User: This nanobody is designed against an archaeal CRM domain-containing protein. How does it sit on its target?

Target: MVEHSLHIQLGKNGVTDNFIETLKLHFKNHGVVRISVLKSATRDKTELKKWCERILSGLGKNYTIKTIGYTVIVKKWRKDVRK

Starting design: QVQLVESGGGLVQAGGSLRLSCAASGRTYWIQIMGWYRQAPGKQRELVAAITSDGSTKYGDFVKGRFTISRGNAKNTVYLQMNSLSVEDTAVYYCAASLLSIDDGISDDDDDYHYWGQGTQVTVSS

Folding the sequences together gives this model.
Amino acid sequence: MVEHSLHIQLGKNGVTDNFIETLKLHFKNHGVVRISVLKSATRDKTELKKWCERILSGLGKNYTIKTIGYTVIVKKWRKDVRK
Amino acid sequence: QVQLVESGGGLVQAGGSLRLSCAASGRTYWIQIMGWYRQAPGKQRELVAAITSDGSTKYGDFVKGRFTISRGNAKNTVYLQMNSLSVEDTAVYYCAASLLSIDDGISDDDDDYHYWGQGTQVTVSS
């Protein structure tokens, strides 16, 4: 099954609770969300890291995050754990 | 829930070699960074080596080419080949993993790692 991706933007308000809830809704129909961090939001890699940790904390441990510059790639993958 | 299980520790003579293994049970291909930390009695925990899902590596300065981190053929396993061991390498070695990667960077801050193993003792005798 081909994973669907969505592109959204992150502005100066940063990673709010509402932003995290919006991400959760997007992941109902998408496996990957690409977040473009606007210049008005930040160009500080330390702040970007903190925001990525906040996203990961809000979504859960069946997600991973990788950045390429100021594009944040959040991937959801299936919990098919045979233990 | 991911569990990290270390193996390969033990007693070895100075100048000898050991190979540590860390197997991540459950779903491990979502792990962005896997690596090894060590802690000797009375010292702070320090990064030994880490490797990203893309194959980028980072080593602690004290390694000086003696250790090599690699991923196994099974994607859920990482190895640390330790050569030319000395008494100063005696420590508990911990496997660690992170779900986040910034520009393929590897953090040496242990607060950035989301999963930890129980540790395996490496003891180097003279």

Expert: Every structure and outcome here comes from prediction, with nothing measured. Numbering is sequential along each chain and follows no antibody scheme.

The binder's CDR3 runs alongside a target strand, with L99, S101 and D103 making backbone hydrogen bonds to target I65 and T67. Binder L99, L100 and I102 rest against the helix carrying target K49, C52, E53 and L56. CDR1 lies over target T64 and W77, while D54 in CDR2 forms a salt bridge with target K66. Each step edits the best design so far, the incumbent.

User: What does Y29F + I102D do?

Expert: It scores far below the start. Binder Y29 originally leans on target W77, and I102 on target K49 and C52, but the variant cannot be placed reliably. Putting a charge against the helix may be costly, though the two edits are not separated here.

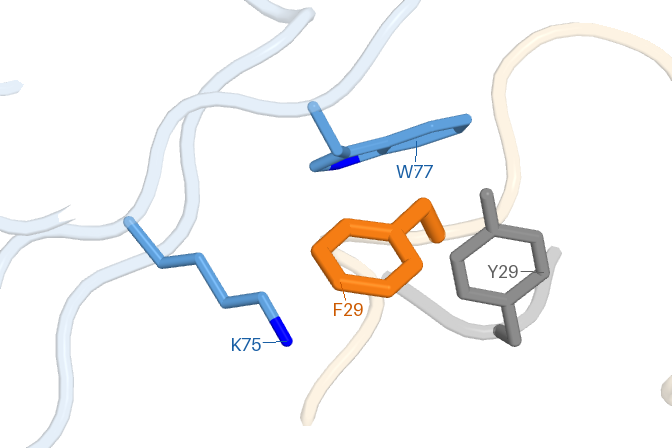
Y29F near target K75 and W77, overlaid on the earlier pose, with the old side chain gray, the new one orange and target residues blue. Only one of the repeated predictions is pictured each time, with dashes for its possible hydrogen bonds; the text follows the consensus of the predictions, so the two can differ.

User: And G26Y + D103L?

Expert: The calculation strongly disfavors it, and gives no dependable pose. In CDR1, G26 only grazes target K83, whereas binder D103 forms a salt bridge with target K45 and hydrogen bonds with T67 and G69. Leucine cannot reproduce the carboxylate's interactions, a plausible cause.

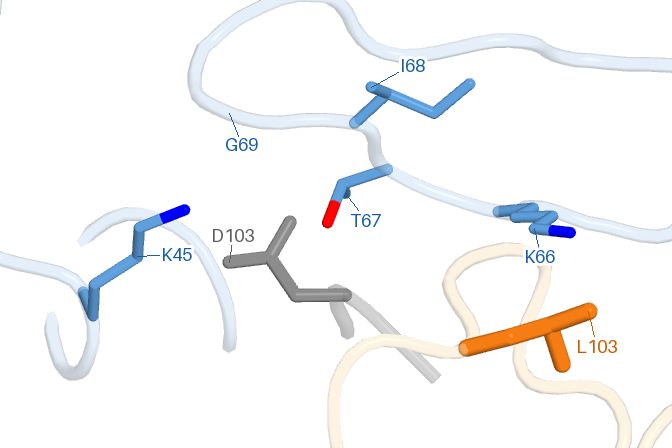
D103L overlaid on the earlier pose, near target K45, T67 and G69.

User: How about G26A + L100I?

Expert: This scores above the start and becomes the incumbent. Binder A26 has no lasting target contact. At 100, isoleucine keeps leucine's contacts with target C52 and E53 and trades I65 for L56. Its branching may suit the helix better, but neither edit can be credited alone.

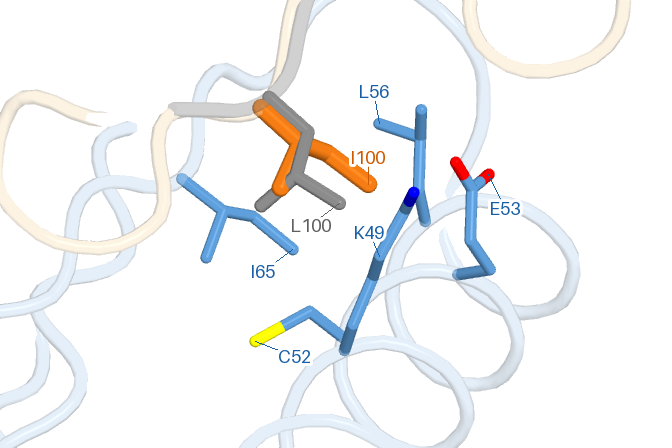
L100I among target C52, E53, L56 and I65.

User: What happens with S101K + D103G?

Expert: It is far inferior by the score, with no trustworthy placement. Both original residues pair with the target strand through their backbones. Glycine removes the charge facing target K45 and adds flexibility, which could loosen that pairing; the lysine may contribute too.

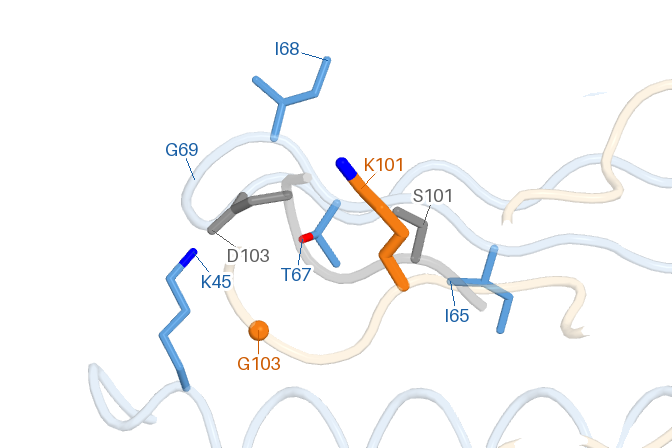
D103G and S101K overlaid on the earlier pose, near target K45, I65 and T67.

User: And A26G + W30N?

Expert: It scores about level with the incumbent, which stays. Neither residue at binder position 26 holds a steady contact. W30 only brushes target T64, while N30 settles against target W77, and binder Y29 gains a hydrogen bond to the backbone of target K61. These CDR1 changes bring no clear net benefit.

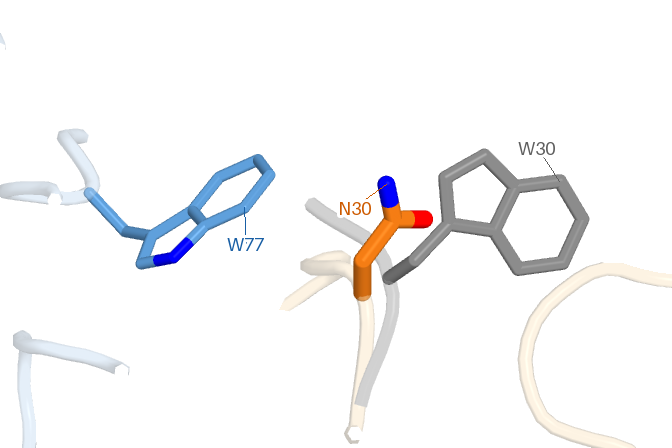
W30N beside target W77.

User: What about T28D + D103I?

Expert: The pair scores far below the incumbent. Binder T28 hydrogen-bonds to the backbone of target R78 beforehand; afterward, the pose is uncertain. Isoleucine at 103 again offers only hydrocarbon to the polar site around target K45, which may explain the drop.

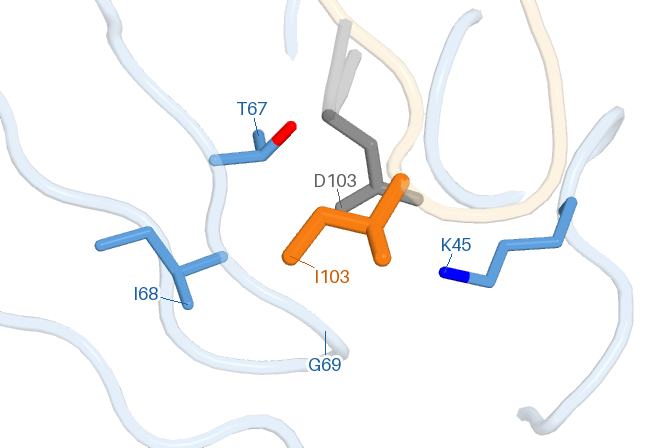
D103I near target K45, T67 and G69.

User: How does Y29H + L99M fare?

Expert: The score is essentially unchanged, so neither edit is kept. H29 gives up tyrosine's contacts with target T64 and W77. M99 retains target L56 and the backbone bond to I65, exchanging K61 for T64, and binder Q32 gains a hydrogen bond to target T64. Flexible, nonpolar methionine seems an acceptable substitute for leucine.

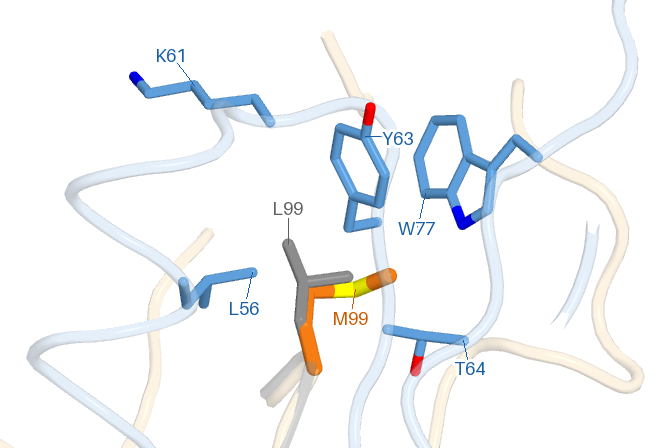
L99M among target L56, K61 and T64.

User: And Y29W + D103F?

Expert: It is heavily disfavored by the calculation, and no reliable complex emerges. Tryptophan enlarges a side chain lying against target T64 and W77, while phenylalanine removes the charge paired with target K45. Every replacement of binder D103 so far fares similarly, which implicates the aspartate, although each comes with another edit.

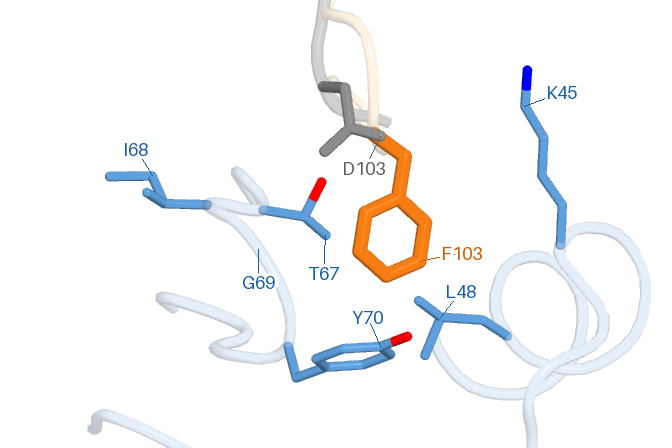
D103F near target K45, L48, T67 and G69.

User: What does Y29F + D54Q give?

Expert: It is favored by the calculation, and both edits join the incumbent. F29 only skims target W77, and Q54 loses the salt bridge to target K66. Elsewhere, binder W30 gains contact with target K75, and binder Q32 and the L99 backbone gain hydrogen bonds to target T64. Releasing some contacts may let others settle, though which edit matters is unresolved. This also points to I102D as the likelier problem in the first step.

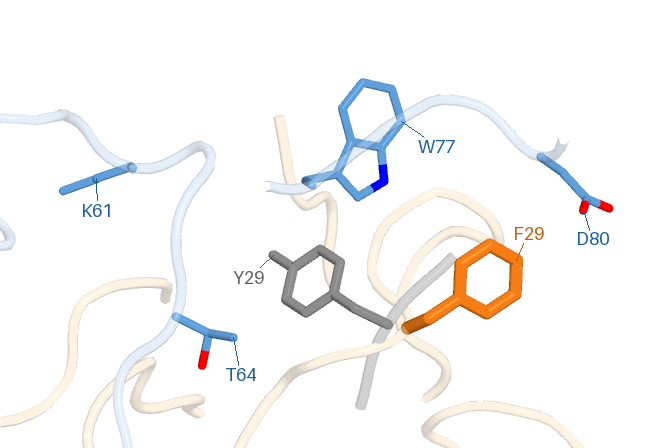
Y29F near target K61, T64 and W77.

User: How about F29K + S101Y?

Expert: That scores below the new incumbent. K29 loses the light touch on target W77, while Y101 preserves the backbone bonds to target I65 and T67. Binder L99 and D103 gain some packing, but W30 leaves target K75 and Q32 leaves target T64 and I65. Those CDR1 losses may outweigh the gains.

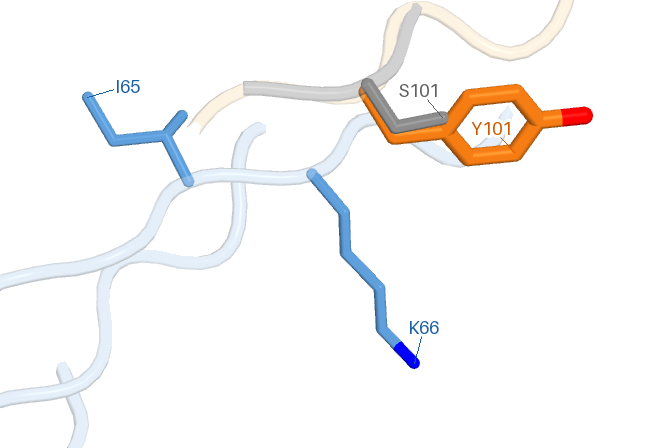
S101Y beside target I65 and K66.

User: And F29V + L99T?

Expert: By the score, it is far inferior. V29 makes no persistent contact. T99 keeps the backbone bond to target I65 and touches T64, but loses L56 and K61; binder H114 also loses its backbone bond to target K61. Threonine may be too short and polar to fill leucine's place.

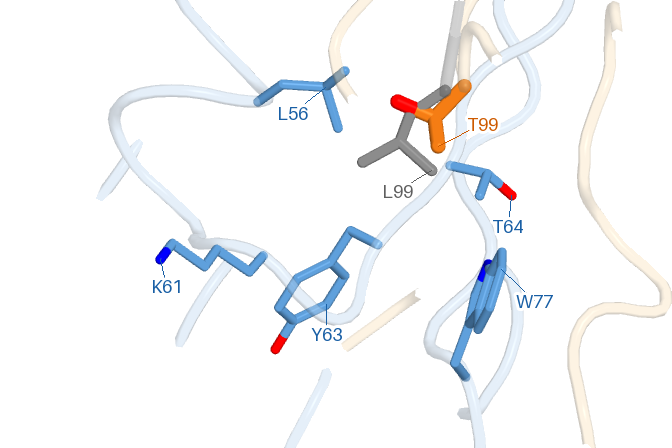
L99T among target L56, K61 and T64.

User: What comes of Q32G + L99F?

Expert: It scores far below the incumbent, with its placement unresolved. Glycine deletes the side chain that meets target T64 and I65. Phenylalanine puts a rigid ring where leucine fits against target L56 and K61. Either could disrupt the interface.

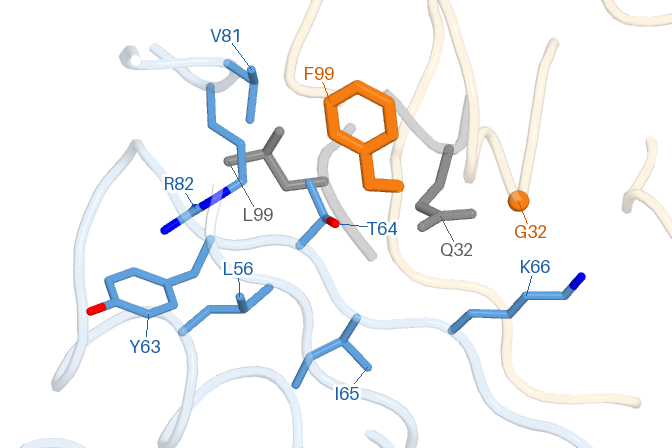
L99F and Q32G near target L56, T64 and I65.

User: And R27K + L99D?

Expert: The calculation strongly disfavors this pair and finds no convincing pose. Binder R27 has only a glancing contact with target W77, and lysine keeps its charge. The likelier cost is aspartate at 99, which would bring a charge against nonpolar target L56.

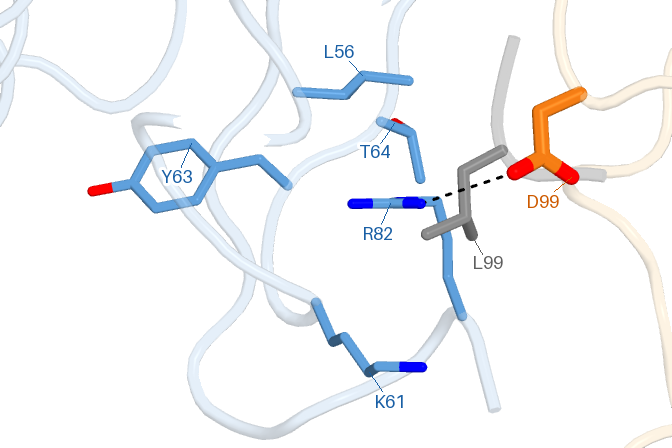
L99D near target L56, K61 and T64.

User: What about F29S + L99Y?

Expert: This is far inferior by the score, and cannot be positioned with confidence. Serine replaces a ring that hardly meets target W77, whereas tyrosine replaces a leucine nestled against target L56 and K61. Together with L99F, it suggests that aromatic bulk fits poorly there.

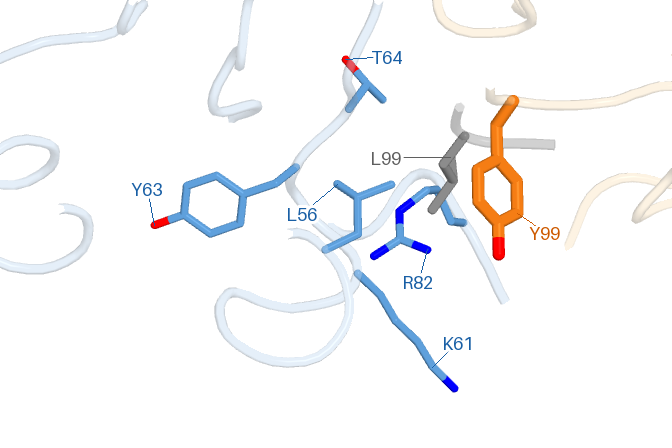
L99Y near target L56, K61 and Y63.

User: How does Q32R + H114F do?

Expert: It scores far below the incumbent, leaving no dependable pose. H114, in CDR3, hydrogen-bonds to target E53 and rests on L56; phenylalanine keeps a ring but lacks the polar atoms. Arginine adds length and charge where binder Q32 meets target T64. Either polar contact could matter.

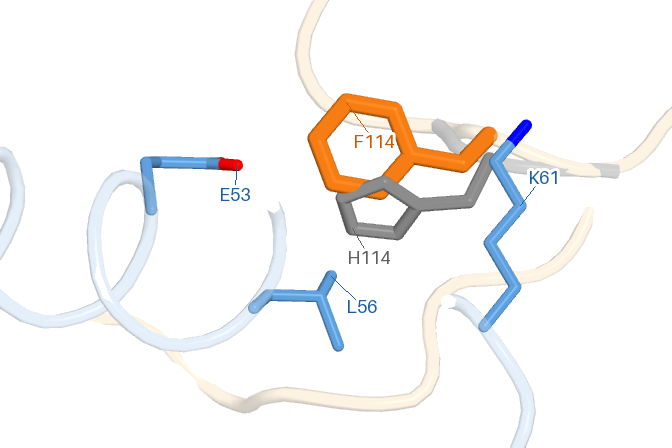
H114F overlaid on the earlier pose, near target E53, L56 and K61.

User: And W30Y + I102D?

Expert: It is strongly disfavored by the calculation. Y30 contacts target W77 in place of T64 and K75, and binder Q32 and L99 lose their hydrogen bonds to target T64. D102 gains a salt bridge to target K45 and a hydrogen bond to T67, but abandons K49 and C52. The new bonds apparently do not repay the losses.

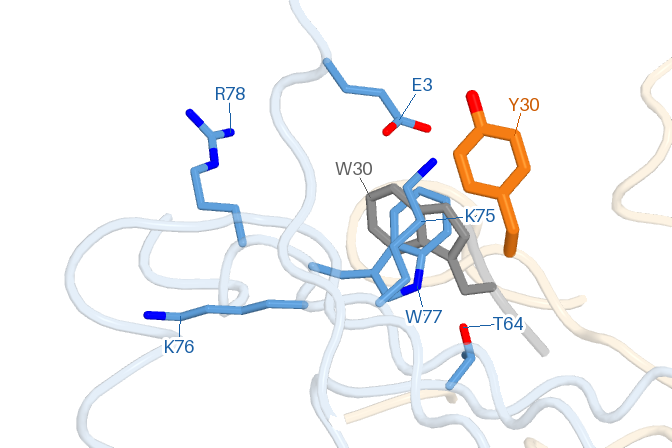
W30Y among target T64, K75 and W77.

User: What happens with I102D + H114F?

Expert: The variant scores far below the incumbent, and its pose is uncertain. It removes both the nonpolar side chain against target K49 and C52 and the hydrogen-bonding ring facing target E53. Both changes could undermine contact with the helix.

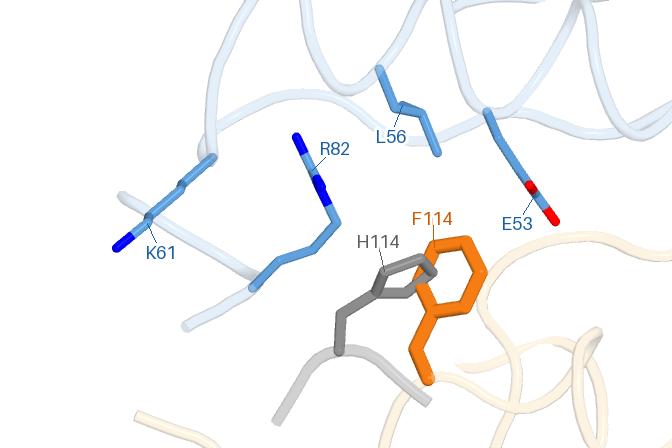
H114F near target E53, L56 and K61.

User: How about W30Y + I102Q?

Expert: It is inferior to the incumbent by the score. Y30 again shifts to target W77, with the same hydrogen bonds to T64 lost. Q102 keeps target K49 and adds T67, but loses C52. The drop is smaller than with W30Y + I102D, so neutral, longer glutamine appears better tolerated than aspartate.

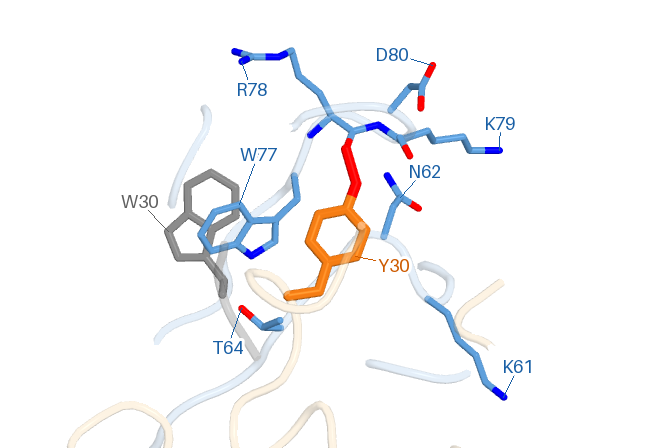
W30Y near target T64, W77 and R78.

User: And R27V + I102E?

Expert: The calculation disfavors it by a wide margin. Binder position 27 swaps a faint contact with target W77 for one with D80. E102 forms a salt bridge with target K49 but leaves C52, while binder W30 loses target K75 and Q32 loses target T64 and I65. Charge pairing again seems a poor substitute for isoleucine's fit.

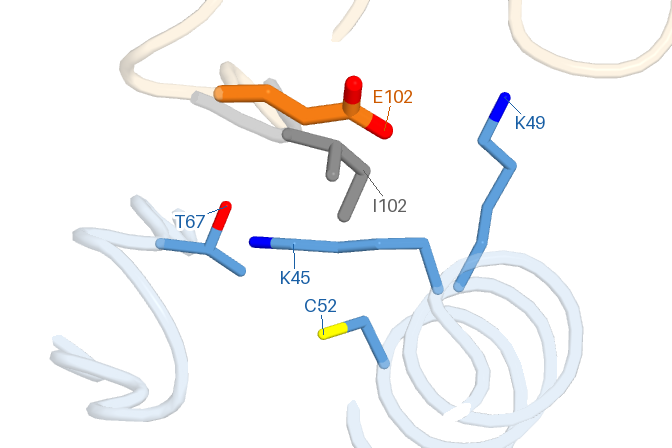
I102E among target K45, K49, C52 and T67.

User: Which design comes out best overall?

Expert: The one carrying G26A + Y29F + D54Q + L100I. It scores far above the start, and its interface is predicted with moderate confidence.

Final design: QVQLVESGGGLVQAGGSLRLSCAASARTFWIQIMGWYRQAPGKQRELVAAITSQGSTKYGDFVKGRFTISRGNAKNTVYLQMNSLSVEDTAVYYCAASLISIDDGISDDDDDYHYWGQGTQVTVSS

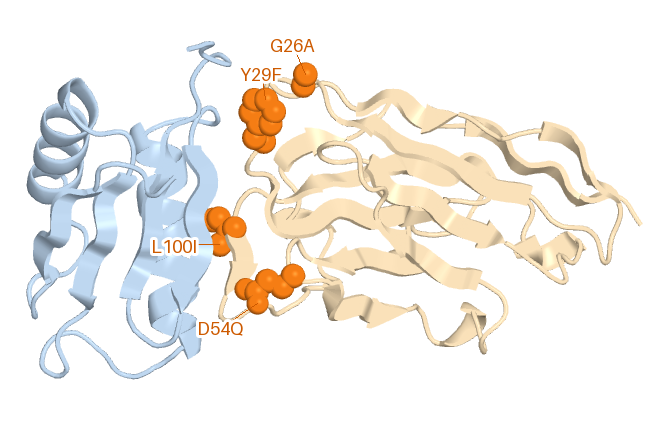
The final complex, with the target pale blue, the binder pale orange and the side chains changed by G26A + Y29F + D54Q + L100I as orange spheres.

User: What does this target want from a binder?

Expert: The predictions favor a CDR3 that pairs its backbone with target I65 and T67 while laying aliphatic side chains against the neighboring helix. That means leucine, or perhaps methionine, at binder 99, and isoleucine at 100 and 102. Serine at 101 supports the pairing, and aspartate at 103 meets target K45, T67 and G69.

Around that core, the favored design keeps binder W30 and Q32 against target T64, H114 against target E53, D112 paired with target K49, and Y115 on target K61. Binder positions 26 and 29 seem more forgiving, and the salt bridge from 54 appears dispensable.

Because the edits come in pairs, these individual preferences are inferences. The predictions argue against replacing D103, putting aromatic or short polar residues at 99, or removing the hydrogen-bonding groups of Q32 and H114. They also disfavor an acid at 102, even when it gains a salt bridge to a target lysine.